# An antibody Fv against a DUF1922 domain-containing protein

The surface covered in this run lay on a DUF1922 domain-containing protein from the TACK group of archaea. It ran from a set of strands and their adjoining loops onto a helix, and mixed hydrophobic side chains with polar and basic ones.

Target sequence: MTKWKRFSDVNAMTAFVIVGCQKCGGLSVAKIGQKTKMCPYCGTRIRLDKAKRLASANNAREASIILRKLKEKAAEKR

Starting Fv: VH: QVQLVQSGAEVKKPGASVKVSCKAFGYTFTDYGIHWVRQAPGQGLEWVGWIYTYSGKTNYAQKFQGRVTMTRDTSISTAYMELSRLRSDDTAVYYCARTRDAFGAIFIWGQGTMVTVSS VL: DIQMTQSPSSVSASVGDRVTIACRASESIDSDLNWYQQRPGKAPQLLIYAADNLQSGVPSRFSGSGSGTDFTLTINSLQPEDFATYYCQQNNNLAVTFGGGTKLEIK

All structures and binding outcomes here were predicted by computer, with designs compared by a modelled interface score and nothing measured. Numbering is sequential along each chain, and residues without a VH or VL label belong to the target. The starting Fv, which could not be placed reliably on the target, served as the initial best design so far.

1. The first mutant combined VH A102I in CDR-H3 with VL S31Q in CDR-L1, and predicted affinity fell. Both side chains grew, one hydrophobic and one polar, but neither parent nor mutant had a dependable binding mode, so contacts could not explain the result.

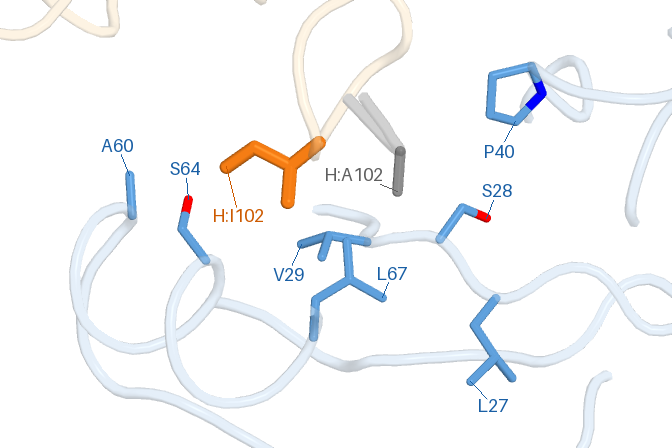
VH A102I is shown with target V29, S64 and L67, the old side chain in gray, the new in orange and target residues in blue. Here and below, any dashes link polar atoms that lie close in one sampled model; the text follows the consensus of the predictions, so the two can differ.

2. VH T99L with VH G104F, both in CDR-H3, was inferior to the start by the score. The pair added hydrophobic bulk and removed a flexible glycine, yet the placement remained uncertain, and neither mutation could be singled out.

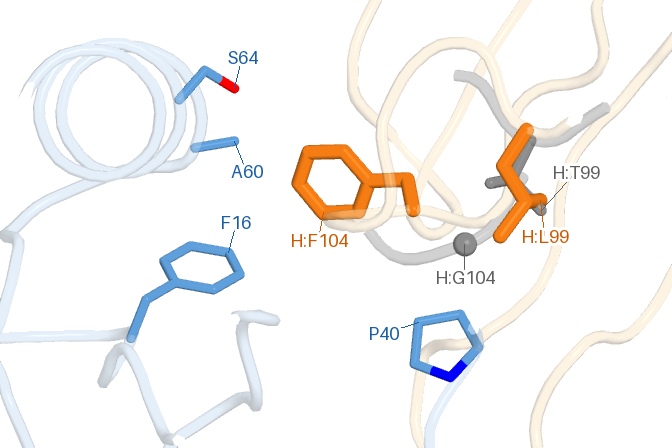
VH T99L and VH G104F appear with target F16, P40, A60 and S64, with the old binder superposed on the new pose.

3. With VH F103R, also in CDR-H3, predicted affinity fell. An aromatic ring gave way to a flexible cation, but there was no trustworthy complex in which to interpret the exchange. The starting design was retained.

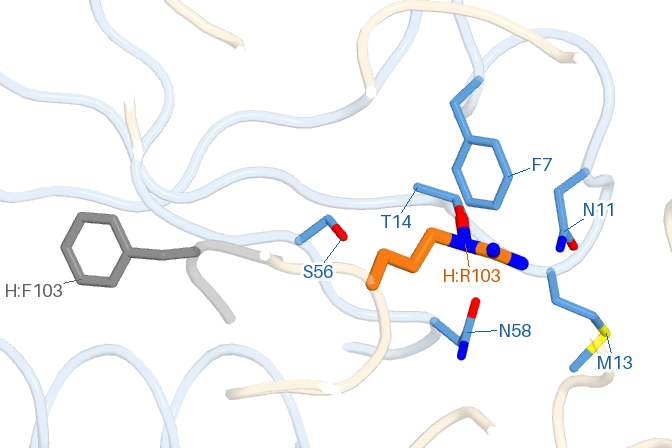
VH F103R is drawn with target F7, M13 and N58, with the old binder overlaid on the new pose.

4. VH G104N raised predicted affinity and became the best design so far. The Fv now took up a well-defined position, with the new CDR-H3 asparagine resting against P40 in a target loop. A small amide may have supplied useful packing while restraining a backbone that glycine had left mobile. Phenylalanine here had not settled the complex, although it was tested only alongside VH T99L.

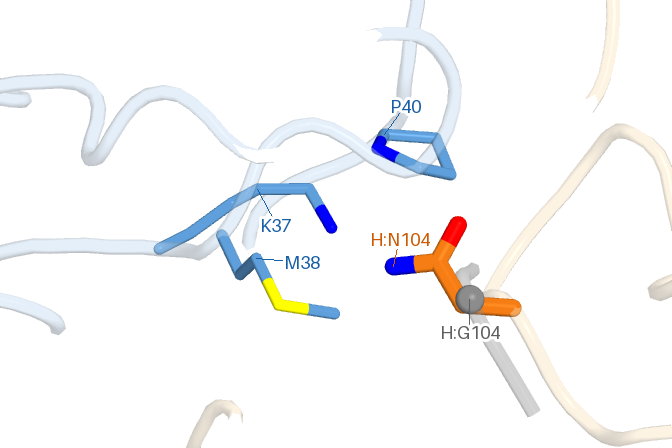
VH G104N is shown with target K37, M38 and P40.

5. On this new background, VH A102V was inferior by the score. The CDR-H3 alanine had sat against S64 on the target helix, and with valine the binding mode became uncertain again. The likely reading was that a branched side chain needed more room than the helix allowed.

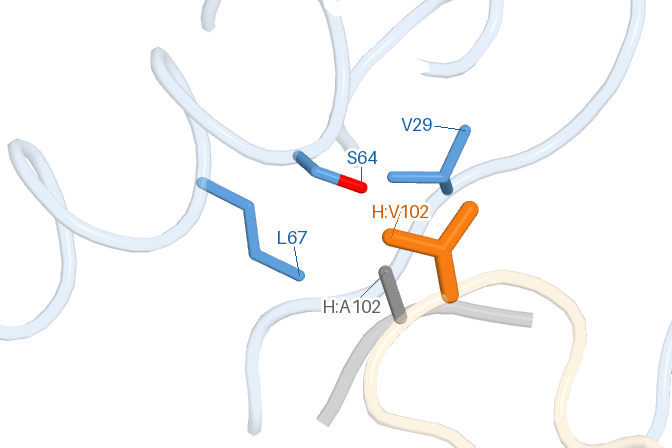
VH A102V appears with target V29, S64 and L67.

6. VH Y32H in CDR-H1 and VH Y52R in CDR-H2 together lowered predicted affinity. VH Y32 had only grazed Y41, whereas VH Y52 had lain against Y41 and C42. The mutant could not be placed reliably. Losing the aromatic packing of VH Y52 was a plausible cause, but the mutations were not separated.

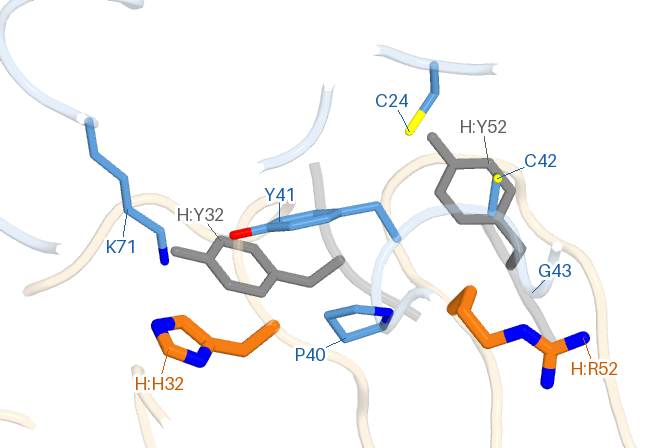
VH Y32H and VH Y52R are drawn with target P40, Y41 and C42.

7. VL L94I in CDR-L3 left predicted affinity essentially unchanged. Isoleucine met M38 as leucine had, consistent with their similar size and hydrophobicity. Elsewhere, the salt bridge from VH D101 to K71 disappeared without an evident net cost. The mutation was not carried forward.

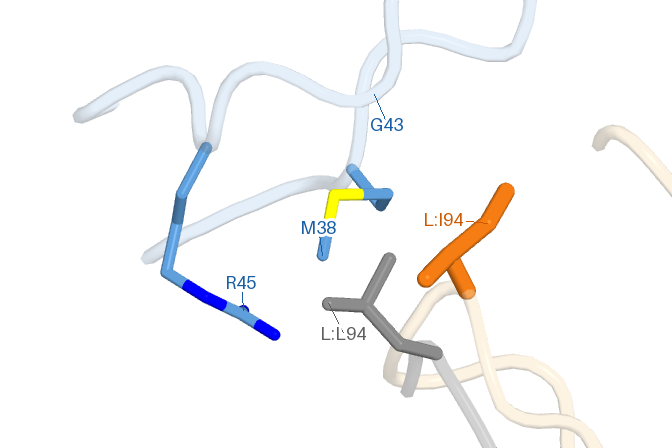
VL L94I is shown with target M38, G43 and R45.

8. The next mutant paired VH Y54G in CDR-H2 with VL N53E in CDR-L2, and predicted affinity rose sharply, making it the best design so far. VH position 54 had no persistent target contact before or after, and VL position 53 stayed against A60. VL S31 gained packing with K31, while VH W50 lost it with G43. Glutamate may have suited the target's net positive charge, or glycine may have relaxed CDR-H2, but the contacts did not explain so large a gain or show which mutation mattered.

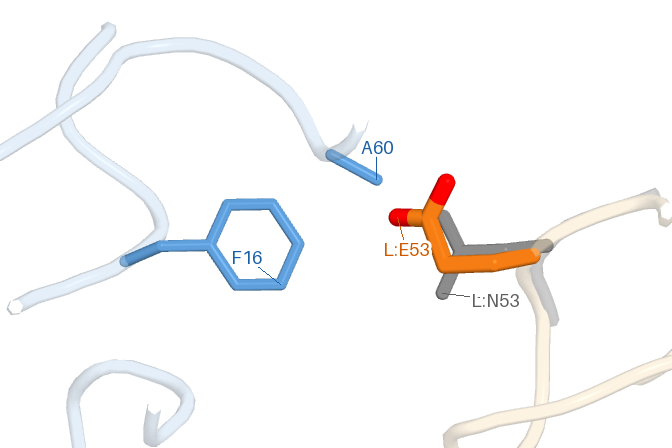
VL N53E appears with target F16 and A60, with the old binder superposed on the new pose.

9. VL N92Q in CDR-L3 proved inferior by the score. The asparagine had hydrogen-bonded to the backbone of T36 and to R45, whereas glutamine merely brushed T36 and M38. Because the amide was conserved, the extra methylene probably carried it out of register with the target strands.

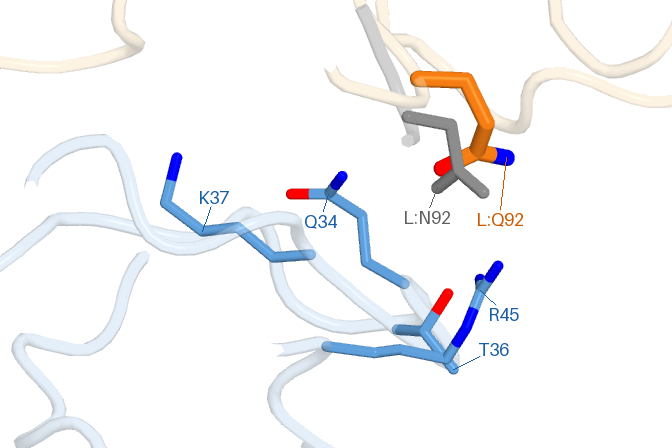
VL N92Q is drawn with target Q34, T36, K37 and R45.

10. When VH F103W enlarged the CDR-H3 aromatic, predicted affinity fell. Tryptophan covered the same hydrophobic patch as phenylalanine, formed by F16, V29 and A60, but its neighbours were disturbed: VH A102 left S64 and VH N104 left P40. Meanwhile VH W50 traded Y41 for G43, and Y41 gained packing from VH Y32 and a main-chain hydrogen bond with VH G33. The larger ring seemed to shift the interface at a cost these new contacts did not repay.

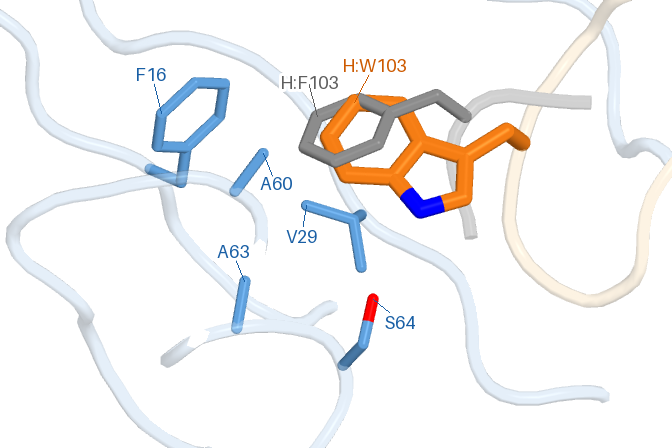
VH F103W is shown with target F16, V29, A60 and S64.

11. VL E53A with VL N92S was far inferior by the score. In CDR-L2, alanine scarcely reached A60. In CDR-L3, serine lost the hydrogen bonds to T36 and R45 and made only a glancing contact with M38. Both side chains were probably too short for their sites, though their shares of the loss were unknown.

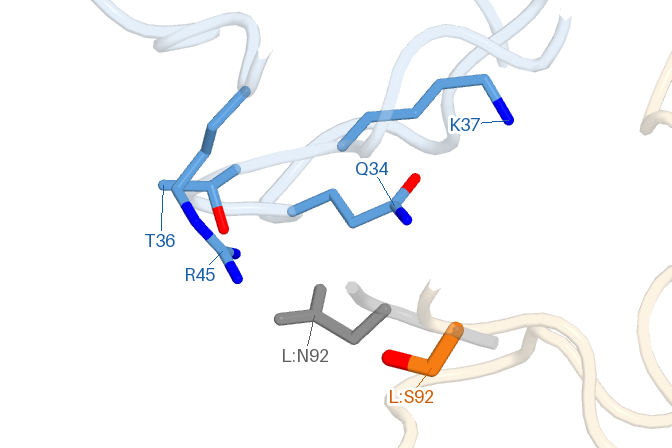
VL N92S appears with target Q34, T36, K37 and R45.

12. VL N92D alone brought a steep fall in predicted affinity. Aspartate only skimmed T36, and the hydrogen bonds to its backbone and to R45 were gone, although VH W50 regained G43. An acid might have looked attractive near arginine, but no salt bridge appeared. Aspartate has nearly the shape of asparagine without its side-chain donor, which suggested that the amide NH2 mattered.

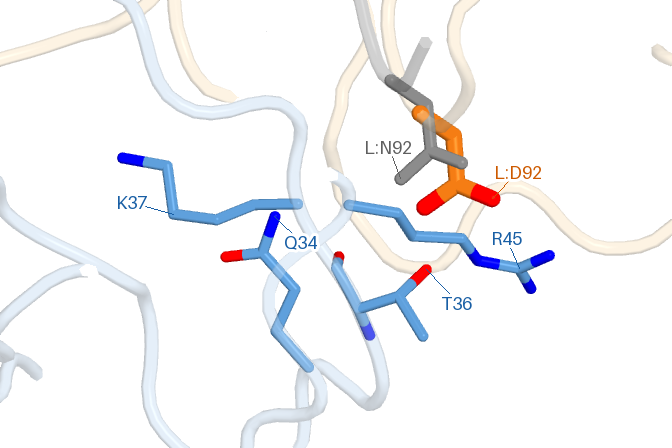
VL N92D is drawn with target Q34, T36, K37 and R45.

13. A mutant carrying VL D32N in CDR-L1 and VL N92H was inferior by the score. VL position 32 kept its hydrogen bond to Q34, but histidine replaced the hydrogen bonds of VL N92 with marginal contacts to T36, M38 and R45. VH A102 also came away from S64. A poorly fitting imidazole seemed the likelier cause, though the lost negative charge could have contributed.

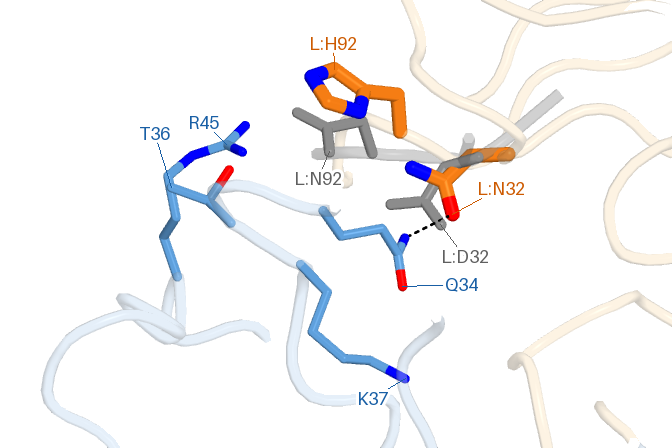
VL D32N and VL N92H are shown with target Q34, T36 and R45.

14. With VH A102W in CDR-H3 and VL D30K in CDR-L1, predicted affinity fell heavily. The alanine had nestled against V29 and S64, while the aspartate had lain along Q34 and hydrogen-bonded to the backbone of K35 and T36. The mutant had no dependable binding mode. Either crowding by the indole or a new positive charge near K35 could have been responsible.

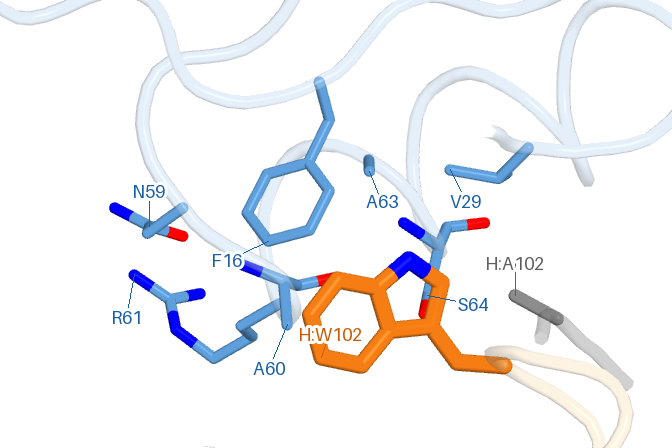
VH A102W appears with target V29, A60 and S64, with the mutant overlaid on the earlier design's pose.

15. By the score, VL D30P was far inferior to the best design so far. Proline preserved the packing against Q34 but lost the hydrogen bonds to the K35 and T36 backbone. This suggested that packing alone was insufficient here, although proline may also have distorted CDR-L1.

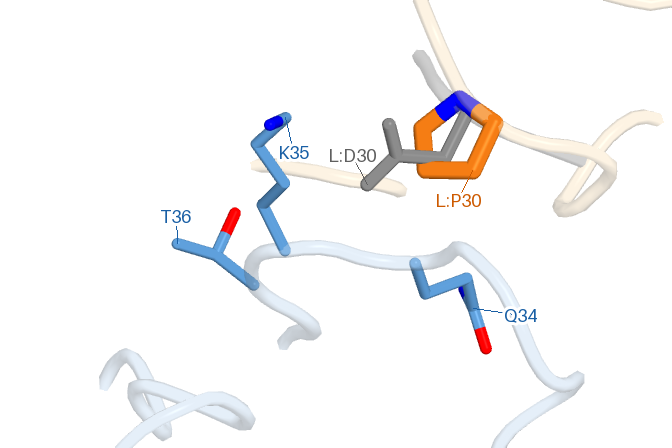
VL D30P is drawn with target Q34, K35 and T36.

16. VL L94F in CDR-L3 produced a large rise in predicted affinity and was carried forward. Phenylalanine lay against M38 and G43, as leucine had. Nearby, VL N92 gained a further hydrogen bond to T36 and a main-chain hydrogen bond with M38, while VL S31 lost contact with K31. Since isoleucine had made little difference on an earlier background, the broad, flat ring probably helped by seating the loop more closely on the target strand.

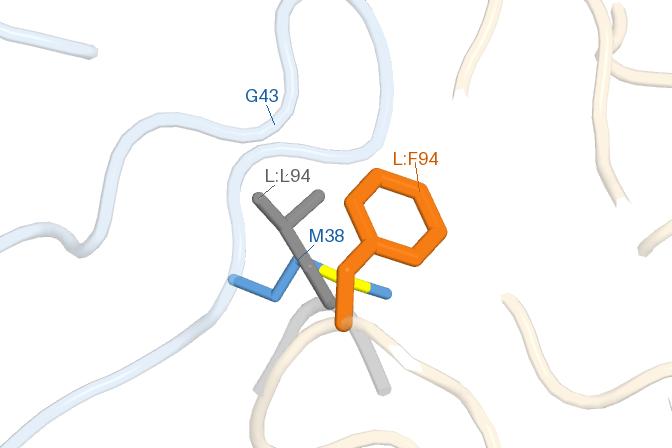
VL L94F is shown with target M38 and G43.

17. VL N92Q, now made alongside VL F94, sharply lowered predicted affinity. Glutamine kept a hydrogen bond to T36 but lost those to R45 and to the backbone of T36 and M38. VL D30 also lost its packing with K35 and its bond to the T36 backbone, and a new bond from VH N104 to the M38 backbone did not compensate. The penalty was greater than before, perhaps because there was a fuller network to disrupt.

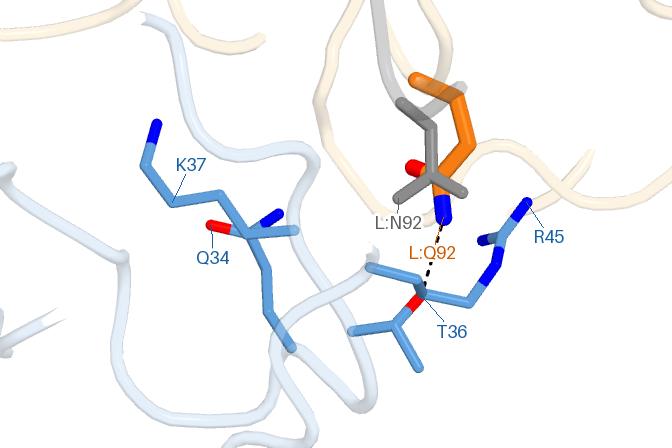
VL N92Q appears with target Q34, T36, K37 and R45.

The best design overall was mutant 16, which carried VH Y54G, VH G104N, VL N53E and VL L94F. It had a confidently modelled interface and was far superior to the start by the score.

Final Fv: VH: QVQLVQSGAEVKKPGASVKVSCKAFGYTFTDYGIHWVRQAPGQGLEWVGWIYTGSGKTNYAQKFQGRVTMTRDTSISTAYMELSRLRSDDTAVYYCARTRDAFNAIFIWGQGTMVTVSS VL: DIQMTQSPSSVSASVGDRVTIACRASESIDSDLNWYQQRPGKAPQLLIYAADELQSGVPSRFSGSGSGTDFTLTINSLQPEDFATYYCQQNNNFAVTFGGGTKLEIK

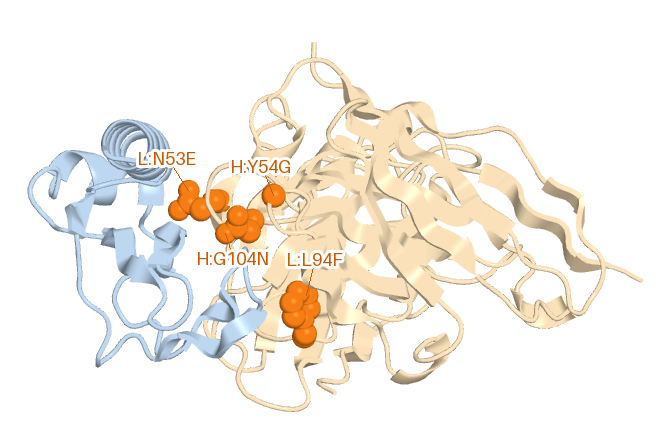
The whole final complex is shown with the target in pale blue, the binder in pale orange and the side chains that differ from the start as orange spheres.

Taken together, the predictions favored a binder that hydrogen-bonded to the target from Q34 to M38 and placed aromatic rings on the hydrophobic surfaces nearby. In the light chain, that meant asparagine at VL 92 for T36, M38 and R45, aspartate at VL 30 for the K35 and T36 backbone, and phenylalanine at VL 94 over M38 and G43. In CDR-H3, it meant a small alanine at VH 102 against S64, phenylalanine at VH 103 on F16, V29 and A60, and asparagine at VH 104 against P40.

Around this core, VH W50 and VH Y52 packed against Y41, and VH D101 and VL D52 formed salt bridges with K71 and K31 respectively, though none was mutated on its own. VH G54 and VL E53 were favored as a pair. The predictions argued against extra bulk at VH 102 or VH 103, against giving up the hydrogen bonds of VL D30, and against every replacement tried for VL N92, even relatives as close as glutamine and aspartate.